Student: What is the starting design, and how does it sit?

The target, a STAS domain-containing protein from unclassified Bacteroidota: MSRTKTITYKGEDIFYMDFSNAKDRQEVSDVMKDSIAYIRNQPLGSVMALTNMENIFFNMDIKDDFQHFIKDNKPYIKTSSLFGLSGLARILFNGLMKITGRDIRSYETMIDAQEFLLKRN

The starting minibinder, 89 residues long: DFEEFEFYDADDLEFLIEDAERDIRELRIIMAQLRVKIAQLEEAISRDPGDEEARRYLEIFQQDLVELKEELREQQERLRALKEALAAQ

Predicted structure:
Amino acid sequence: MSRTKTITYKGEDIFYMDFSNAKDRQEVSDVMKDSIAYIRNQPLGSVMALTNMENIFFNMDIKDDFQHFIKDNKPYIKTSSLFGLSGLARILFNGLMKITGRDIRSYETMIDAQEFLLKRN
Amino acid sequence: DFEEFEFYDADDLEFLIEDAERDIRELRIIMAQLRVKIAQLEEAISRDPGDEEARRYLEIFQQDLVELKEELREQQERLRALKEALAAQ
């Protein structure tokens, strides 16, 4: 099953990135590579991004990879949210948000994260 | 808390114990990595006291370490509670 795809939710196209259960840096990197290929071909400020972080393996190398990923994608993103972040990954990702100055909203469930994206248009 | 485990069977408890033990191992590894990065930042600041970016990163990483230490304590407490529940089976 593809880890990246466009989904339609209440009439809006959302770009979905599924990092769930990624067990090492290579799996995380593969999802990032596919995501970059889509995002960088979109108009600036156009992408509504939804990220699944459930049970993701996380460490300092992956945190650094996300830092570059988030920074480089920023010009293309209209709005972004994620769900399923917990434990160690939540702590490190929250620290990453402080570093980058980004406020990517985090929710427990996919539905809540999707609703945030619609509220933001 | 401890009361939320009283309805789990031994197989459930052993699975949760394994999860907690894995989480503790991962936390200890990440904390060790973070301490190395903190030491590197402290050294960089010693060489260039005006490096504001290094000071900002240091503050963030130190706070991360505080939060990871608290998460470690919570997981260790959870592990003890799970082992006590299993022993009561």

Tutor: Every structure and binding verdict here is a prediction from modelling, not a measurement. From the binder's second helix, Leu27 rests on target Leu88, Ile30 on target Asn59, Leu88 and Leu92, and Lys37 on target Met60. From its third, Arg56, Tyr57, Ile60 and Phe61 gather around target Ile99, while Glu67, Leu68 and Glu71 meet target Ile91.

Student: What is the expected outcome of p.Phe15Lys?

Tutor: Probably improved binding, so this becomes the current lead. Neither side chain at this second-helix position keeps a target contact. Binder Gln33 newly touches target Met60, but the contacts offer no direct explanation.

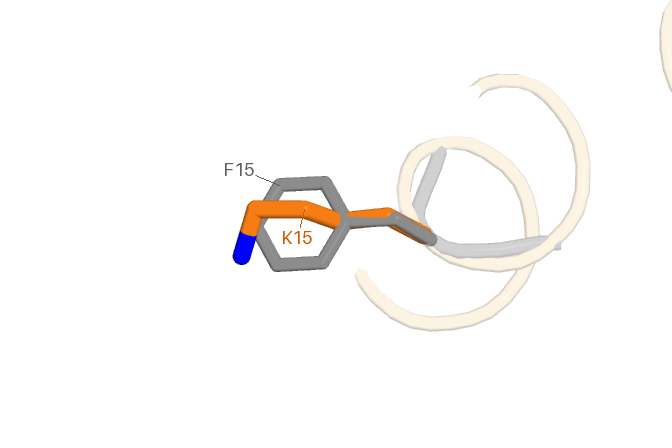
The p.Phe15Lys site, with no target residue nearby; close-ups show old side chains gray, new ones orange and target residues blue. Throughout, dashed lines are the polar contacts of just the one model drawn; the text follows the consensus of the predictions, so the two can differ.

Student: Evaluate the effect of p.Phe61Asp on affinity.

Tutor: Predicted affinity falls sharply, and the variant has no reliable placement. The binder's ring lay against target Ile99, a greasy neighbor that presumably suits a short, charged side chain badly.

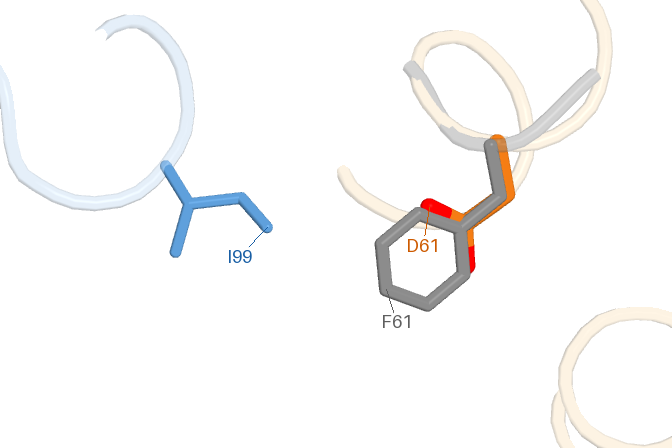
The p.Phe61Asp change overlaid on the earlier pose, beside target Ile99.

Student: Is p.Leu68Val a gain or a loss?

Tutor: A predicted loss. Valine still touches target Ile91, but being shorter, it may fill the space less snugly.

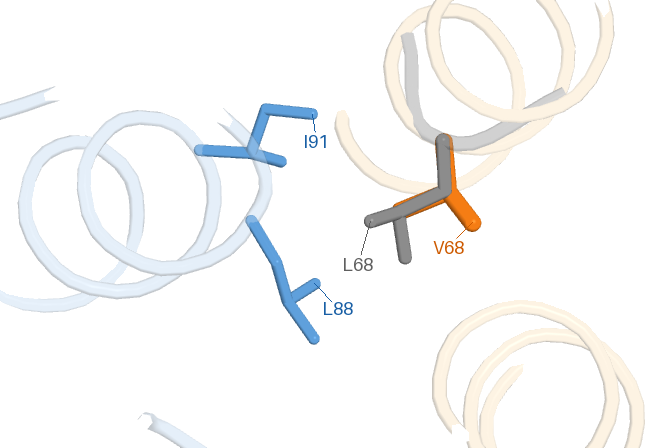
The p.Leu68Val change with target Leu88 and Ile91.

Student: How does p.Tyr57Ile with p.Glu67Phe look?

Tutor: Poor: modelled binding deteriorates badly, leaving no trustworthy pose. Binder Tyr57 touched target Ile99 and binder Glu67 touched target Ile91; either replacement could be responsible.

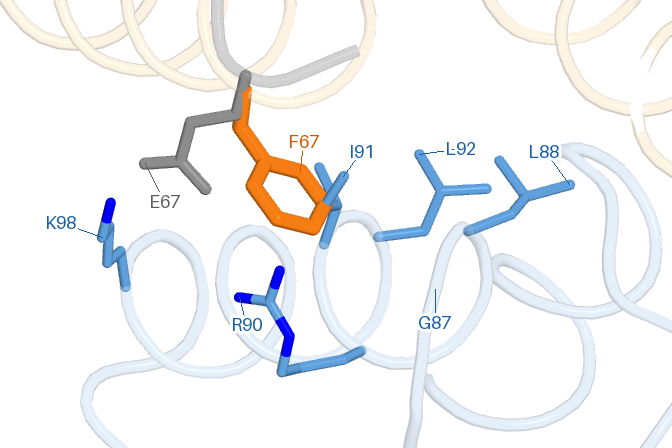
The p.Glu67Phe change overlaid on the earlier pose, among target Gly87, Leu88, Arg90, Ile91, Leu92 and Lys98.

Student: Which binds more tightly, p.Arg47Ala or the current lead?

Tutor: They look about equivalent in the prediction, so the lead stays. This second-helix position makes no lasting target contact with either residue.

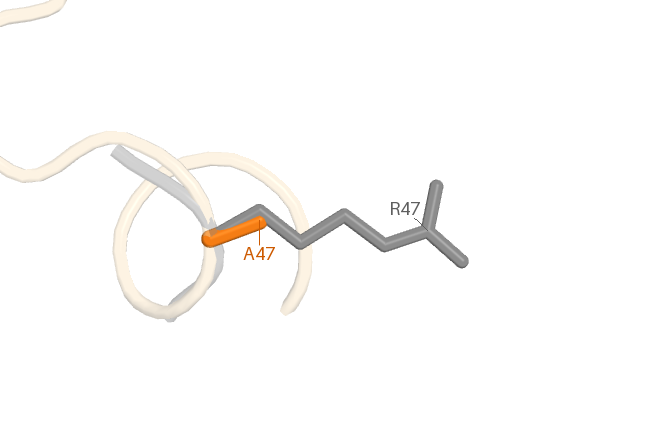
The p.Arg47Ala site, with no target residue close enough to draw.

Student: Say we introduce p.Glu67Ala. Gain, loss or no real change?

Tutor: A large predicted loss, with no dependable pose. Glutamate has methylene groups that can lie against target Ile91, and a charged tip. Alanine gives up both reach and charge, and either might matter.

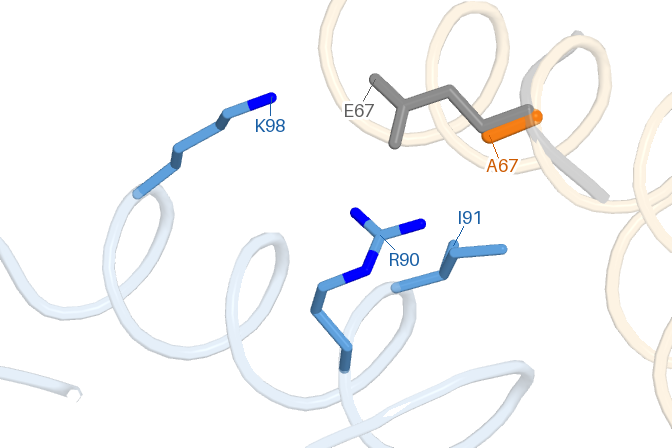
The p.Glu67Ala change overlaid on the earlier pose, near target Arg90, Ile91 and Lys98.

Student: What should we expect from p.Glu71Tyr?

Tutor: Probably much weaker binding; the complex is no longer placed with confidence. In the lead, binder Glu71 sits against target Gly87 and Ile91, where a bulky ring may not fit.

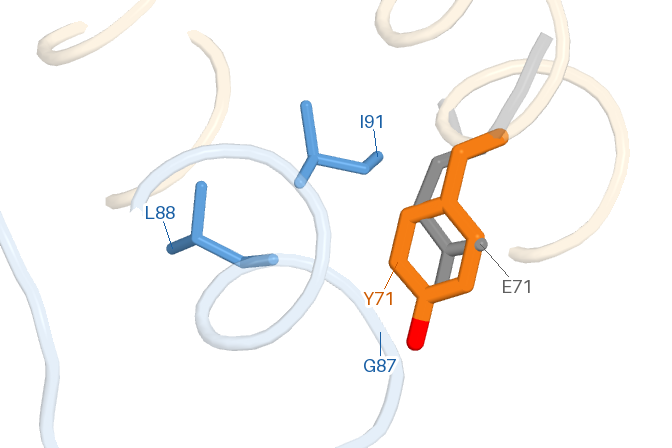
The p.Glu71Tyr change overlaid on the earlier pose, by target Gly87, Leu88 and Ile91.

Student: What do p.Phe61Ile and p.Glu67Tyr together do to affinity?

Tutor: Computed affinity decreases. Binder Tyr67 touches target Ile91, Gly95 and Lys98 and hydrogen-bonds to the backbone of that Ile91, but position 61 loses target Ile99. The pose also shifts, taking binder Ile30 off target Asn59 and Leu92. The new contacts apparently fail to repay those lost.

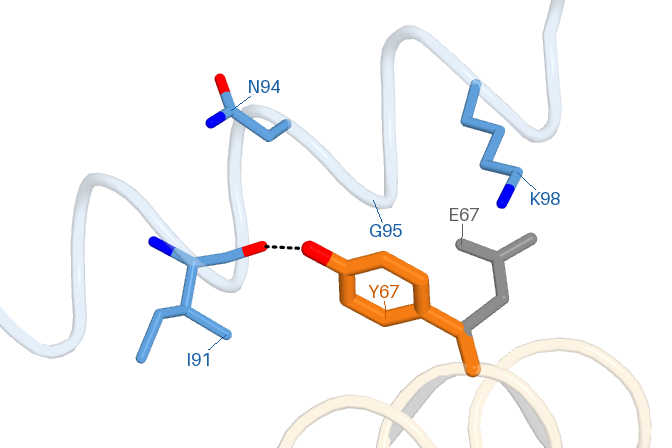
The p.Glu67Tyr change with target Ile91, Asn94, Gly95 and Lys98, the old binder overlaid on the new pose.

Student: Is p.Glu26Asp plus p.Glu71Tyr a gain or a loss?

Tutor: Seemingly a heavy loss, with no credible pose predicted. Binder Glu26, on the second helix, touched target Phe57. Since p.Glu71Tyr does comparable damage alone, this says little about shortening Glu26.

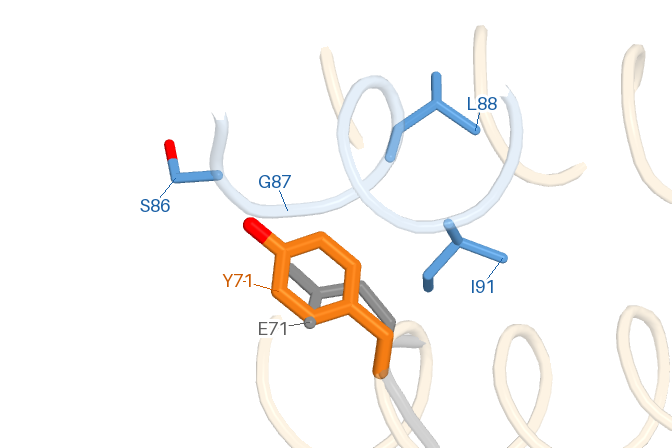
The p.Glu71Tyr change overlaid on the earlier pose, near target Ser86, Gly87, Leu88 and Ile91.

Student: How does p.Leu27Thr look?

Tutor: Promising: predicted binding improves, and this is now the current lead. Leucine pressed against target Leu88, whereas threonine only grazes it. A smaller residue might let the helix settle better, though the contacts don't establish that.

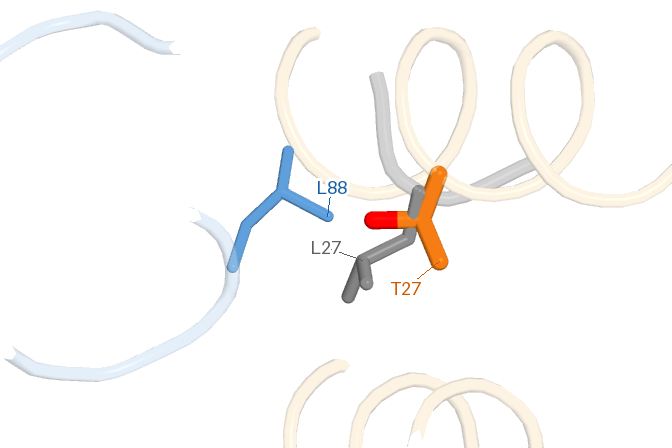
The p.Leu27Thr change beside target Leu88.

Student: Compare p.Arg56Leu with the current lead. Which binds more tightly?

Tutor: Neither, by prediction, and Arg56 stays. Leucine gives up arginine's hydrogen bonds to the backbone of target Lys98 and Ile99 and keeps no steady contact, so those bonds seem to add little.

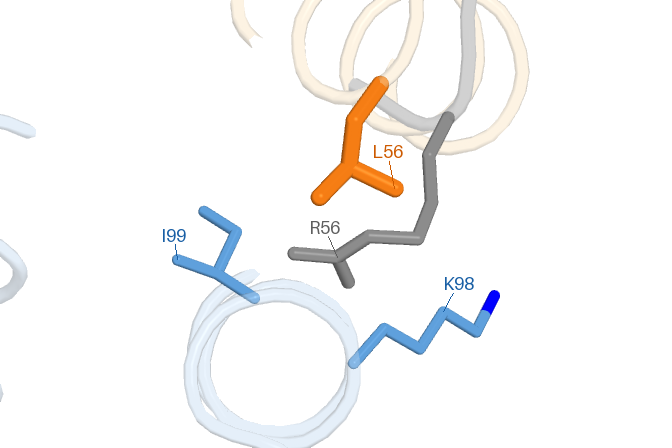
The p.Arg56Leu change with target Lys98 and Ile99.

Student: Suppose we combine p.Lys37Arg and p.Tyr57Val. Gain, loss or neither?

Tutor: A predicted gain, and both carry forward. Binder Arg37 keeps lysine's contact with target Met60 and adds salt bridges to target Asp61 and Asp64, which suit its broad, positive tip. Binder Gln33 gains a hydrogen bond to that methionine's backbone, and binder Leu34 now touches the methionine too. Val57 loses tyrosine's contact with target Ile99. The salt bridges are a plausible cause, but neither change is tested alone.

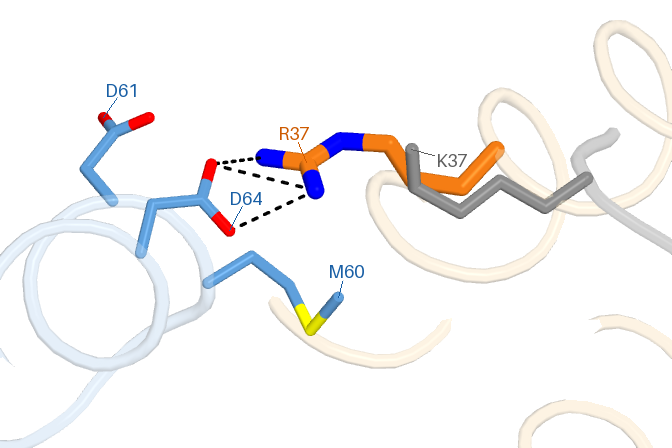
The p.Lys37Arg change with target Met60, Asp61 and Asp64.

Student: What is the likely outcome of p.Phe61Arg with p.Glu71Gln?

Tutor: Probably greatly diminished binding, without a convincing pose. One change puts a charge beside target Ile99, and the other removes one beside target Ile91. The blame cannot be divided.

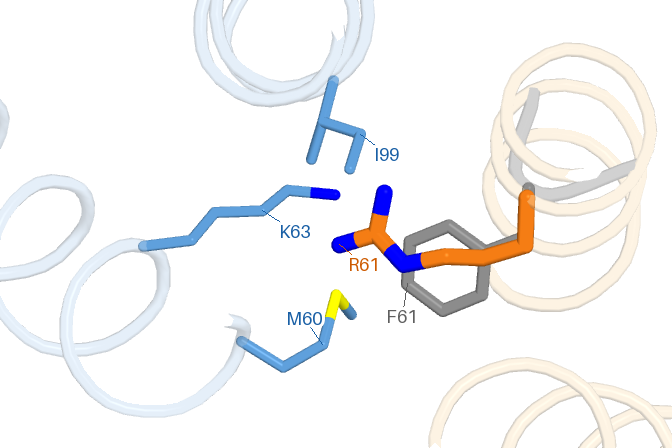
The p.Phe61Arg change overlaid on the earlier pose, near target Met60, Lys63 and Ile99.

Student: Evaluate p.Arg37Glu together with p.Glu67Thr.

Tutor: Modelled affinity drops steeply. Binder Glu37 forfeits the salt bridges and brings negative charge close to target Asp64. The binder's own Asp64 also loses its salt bridge to target Lys63. Repulsion is a likely contributor, though Thr67, which still touches target Ile91, may share the blame.

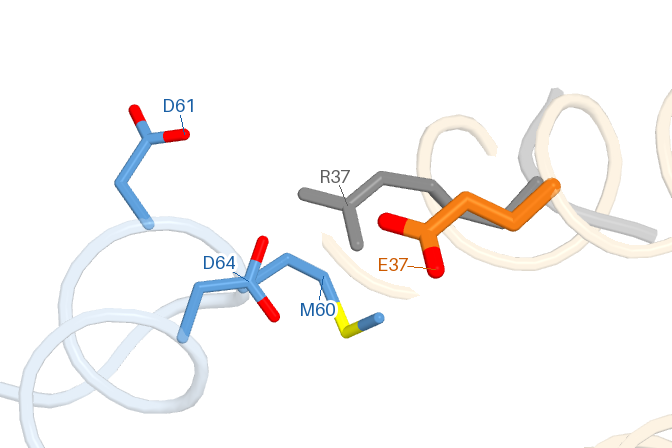
The p.Arg37Glu change with target Met60, Asp61 and Asp64.

Student: Is p.Ile60Asn with p.Glu67Val a gain or a loss?

Tutor: A major predicted loss, with the placement uncertain. Binder Ile60 covered target Gly95, Lys98 and Ile99, a largely nonpolar surface that polar asparagine may suit poorly. But Glu67 is replaced too, which alone can be costly.

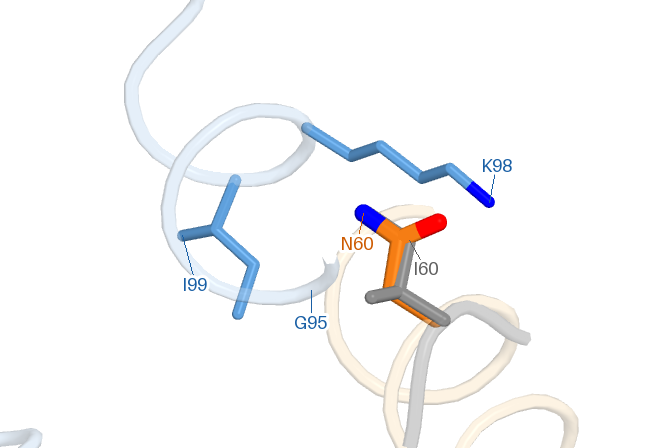
The p.Ile60Asn change with target Gly95, Lys98 and Ile99.

Student: How does p.Ile30Val with p.Phe61Tyr look?

Tutor: Promising: computed binding improves, making this the current lead. Binder Val30 retains isoleucine's contacts with target Asn59, Leu88 and Leu92. Binder Tyr61 keeps a ring on target Ile99, reaches target Met60 and hydrogen-bonds to target Lys63. That lysine loses its salt bridge with binder Asp64 and lies near the like-charged binder Arg37. Tyrosine's added contacts may outweigh those costs, although valine could also contribute.

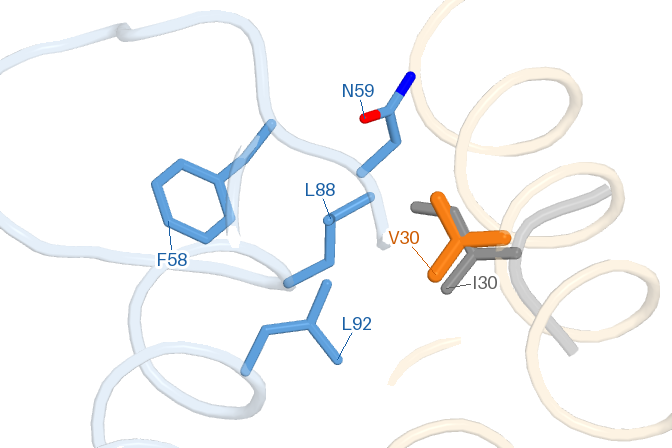
The p.Ile30Val change with target Phe58, Asn59, Leu88 and Leu92.

Student: Which binds more tightly, p.Glu3Arg or the current lead?

Tutor: They are predicted to be roughly level, so the change is not kept. This first-helix position holds no target contact with either charge.

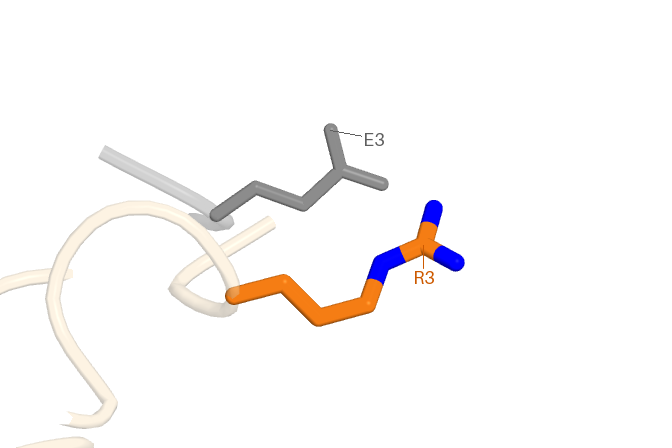
The p.Glu3Arg site, with no target residue close enough to draw.

Student: Which design is best overall?

Tutor: The one carrying p.Phe15Lys, p.Leu27Thr, p.Ile30Val, p.Lys37Arg, p.Tyr57Val and p.Phe61Tyr. It has a confidently modelled interface and is predicted to bind far better than the start.

Its sequence: DFEEFEFYDADDLEKLIEDAERDIRETRIVMAQLRVRIAQLEEAISRDPGDEEARRVLEIYQQDLVELKEELREQQERLRALKEALAAQ

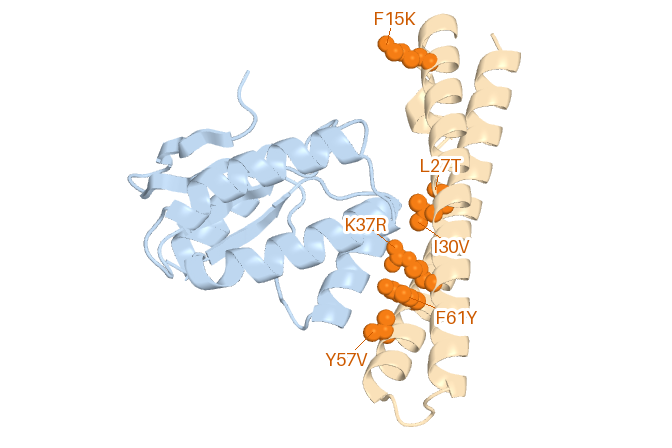
The final complex, target pale blue and binder pale orange, with side chains that differ from the start as orange spheres.

Student: So what does this target want from a binder?

Tutor: The predictions favor nonpolar packing with well-placed polar partners. On the binder's second helix, that means valine or isoleucine at 30 against target Leu88 and Leu92, threonine over leucine at 27, and arginine at 37 facing target Asp61 and Asp64, with Gln33 and Leu34 covering target Met60. On the third, they favor keeping Ile60 and an aromatic ring at 61 against target Ile99, with tyrosine also reaching target Lys63, and Glu67, Leu68 and Glu71 around target Ile91.

They argue against aspartate at binder position 61, alanine at 67, valine at 68 and tyrosine at 71. Every variant replacing Glu67 or Glu71 fares worse. Negative charge at 37, asparagine at 60 and arginine at 61 also look risky, though each appears only alongside another change.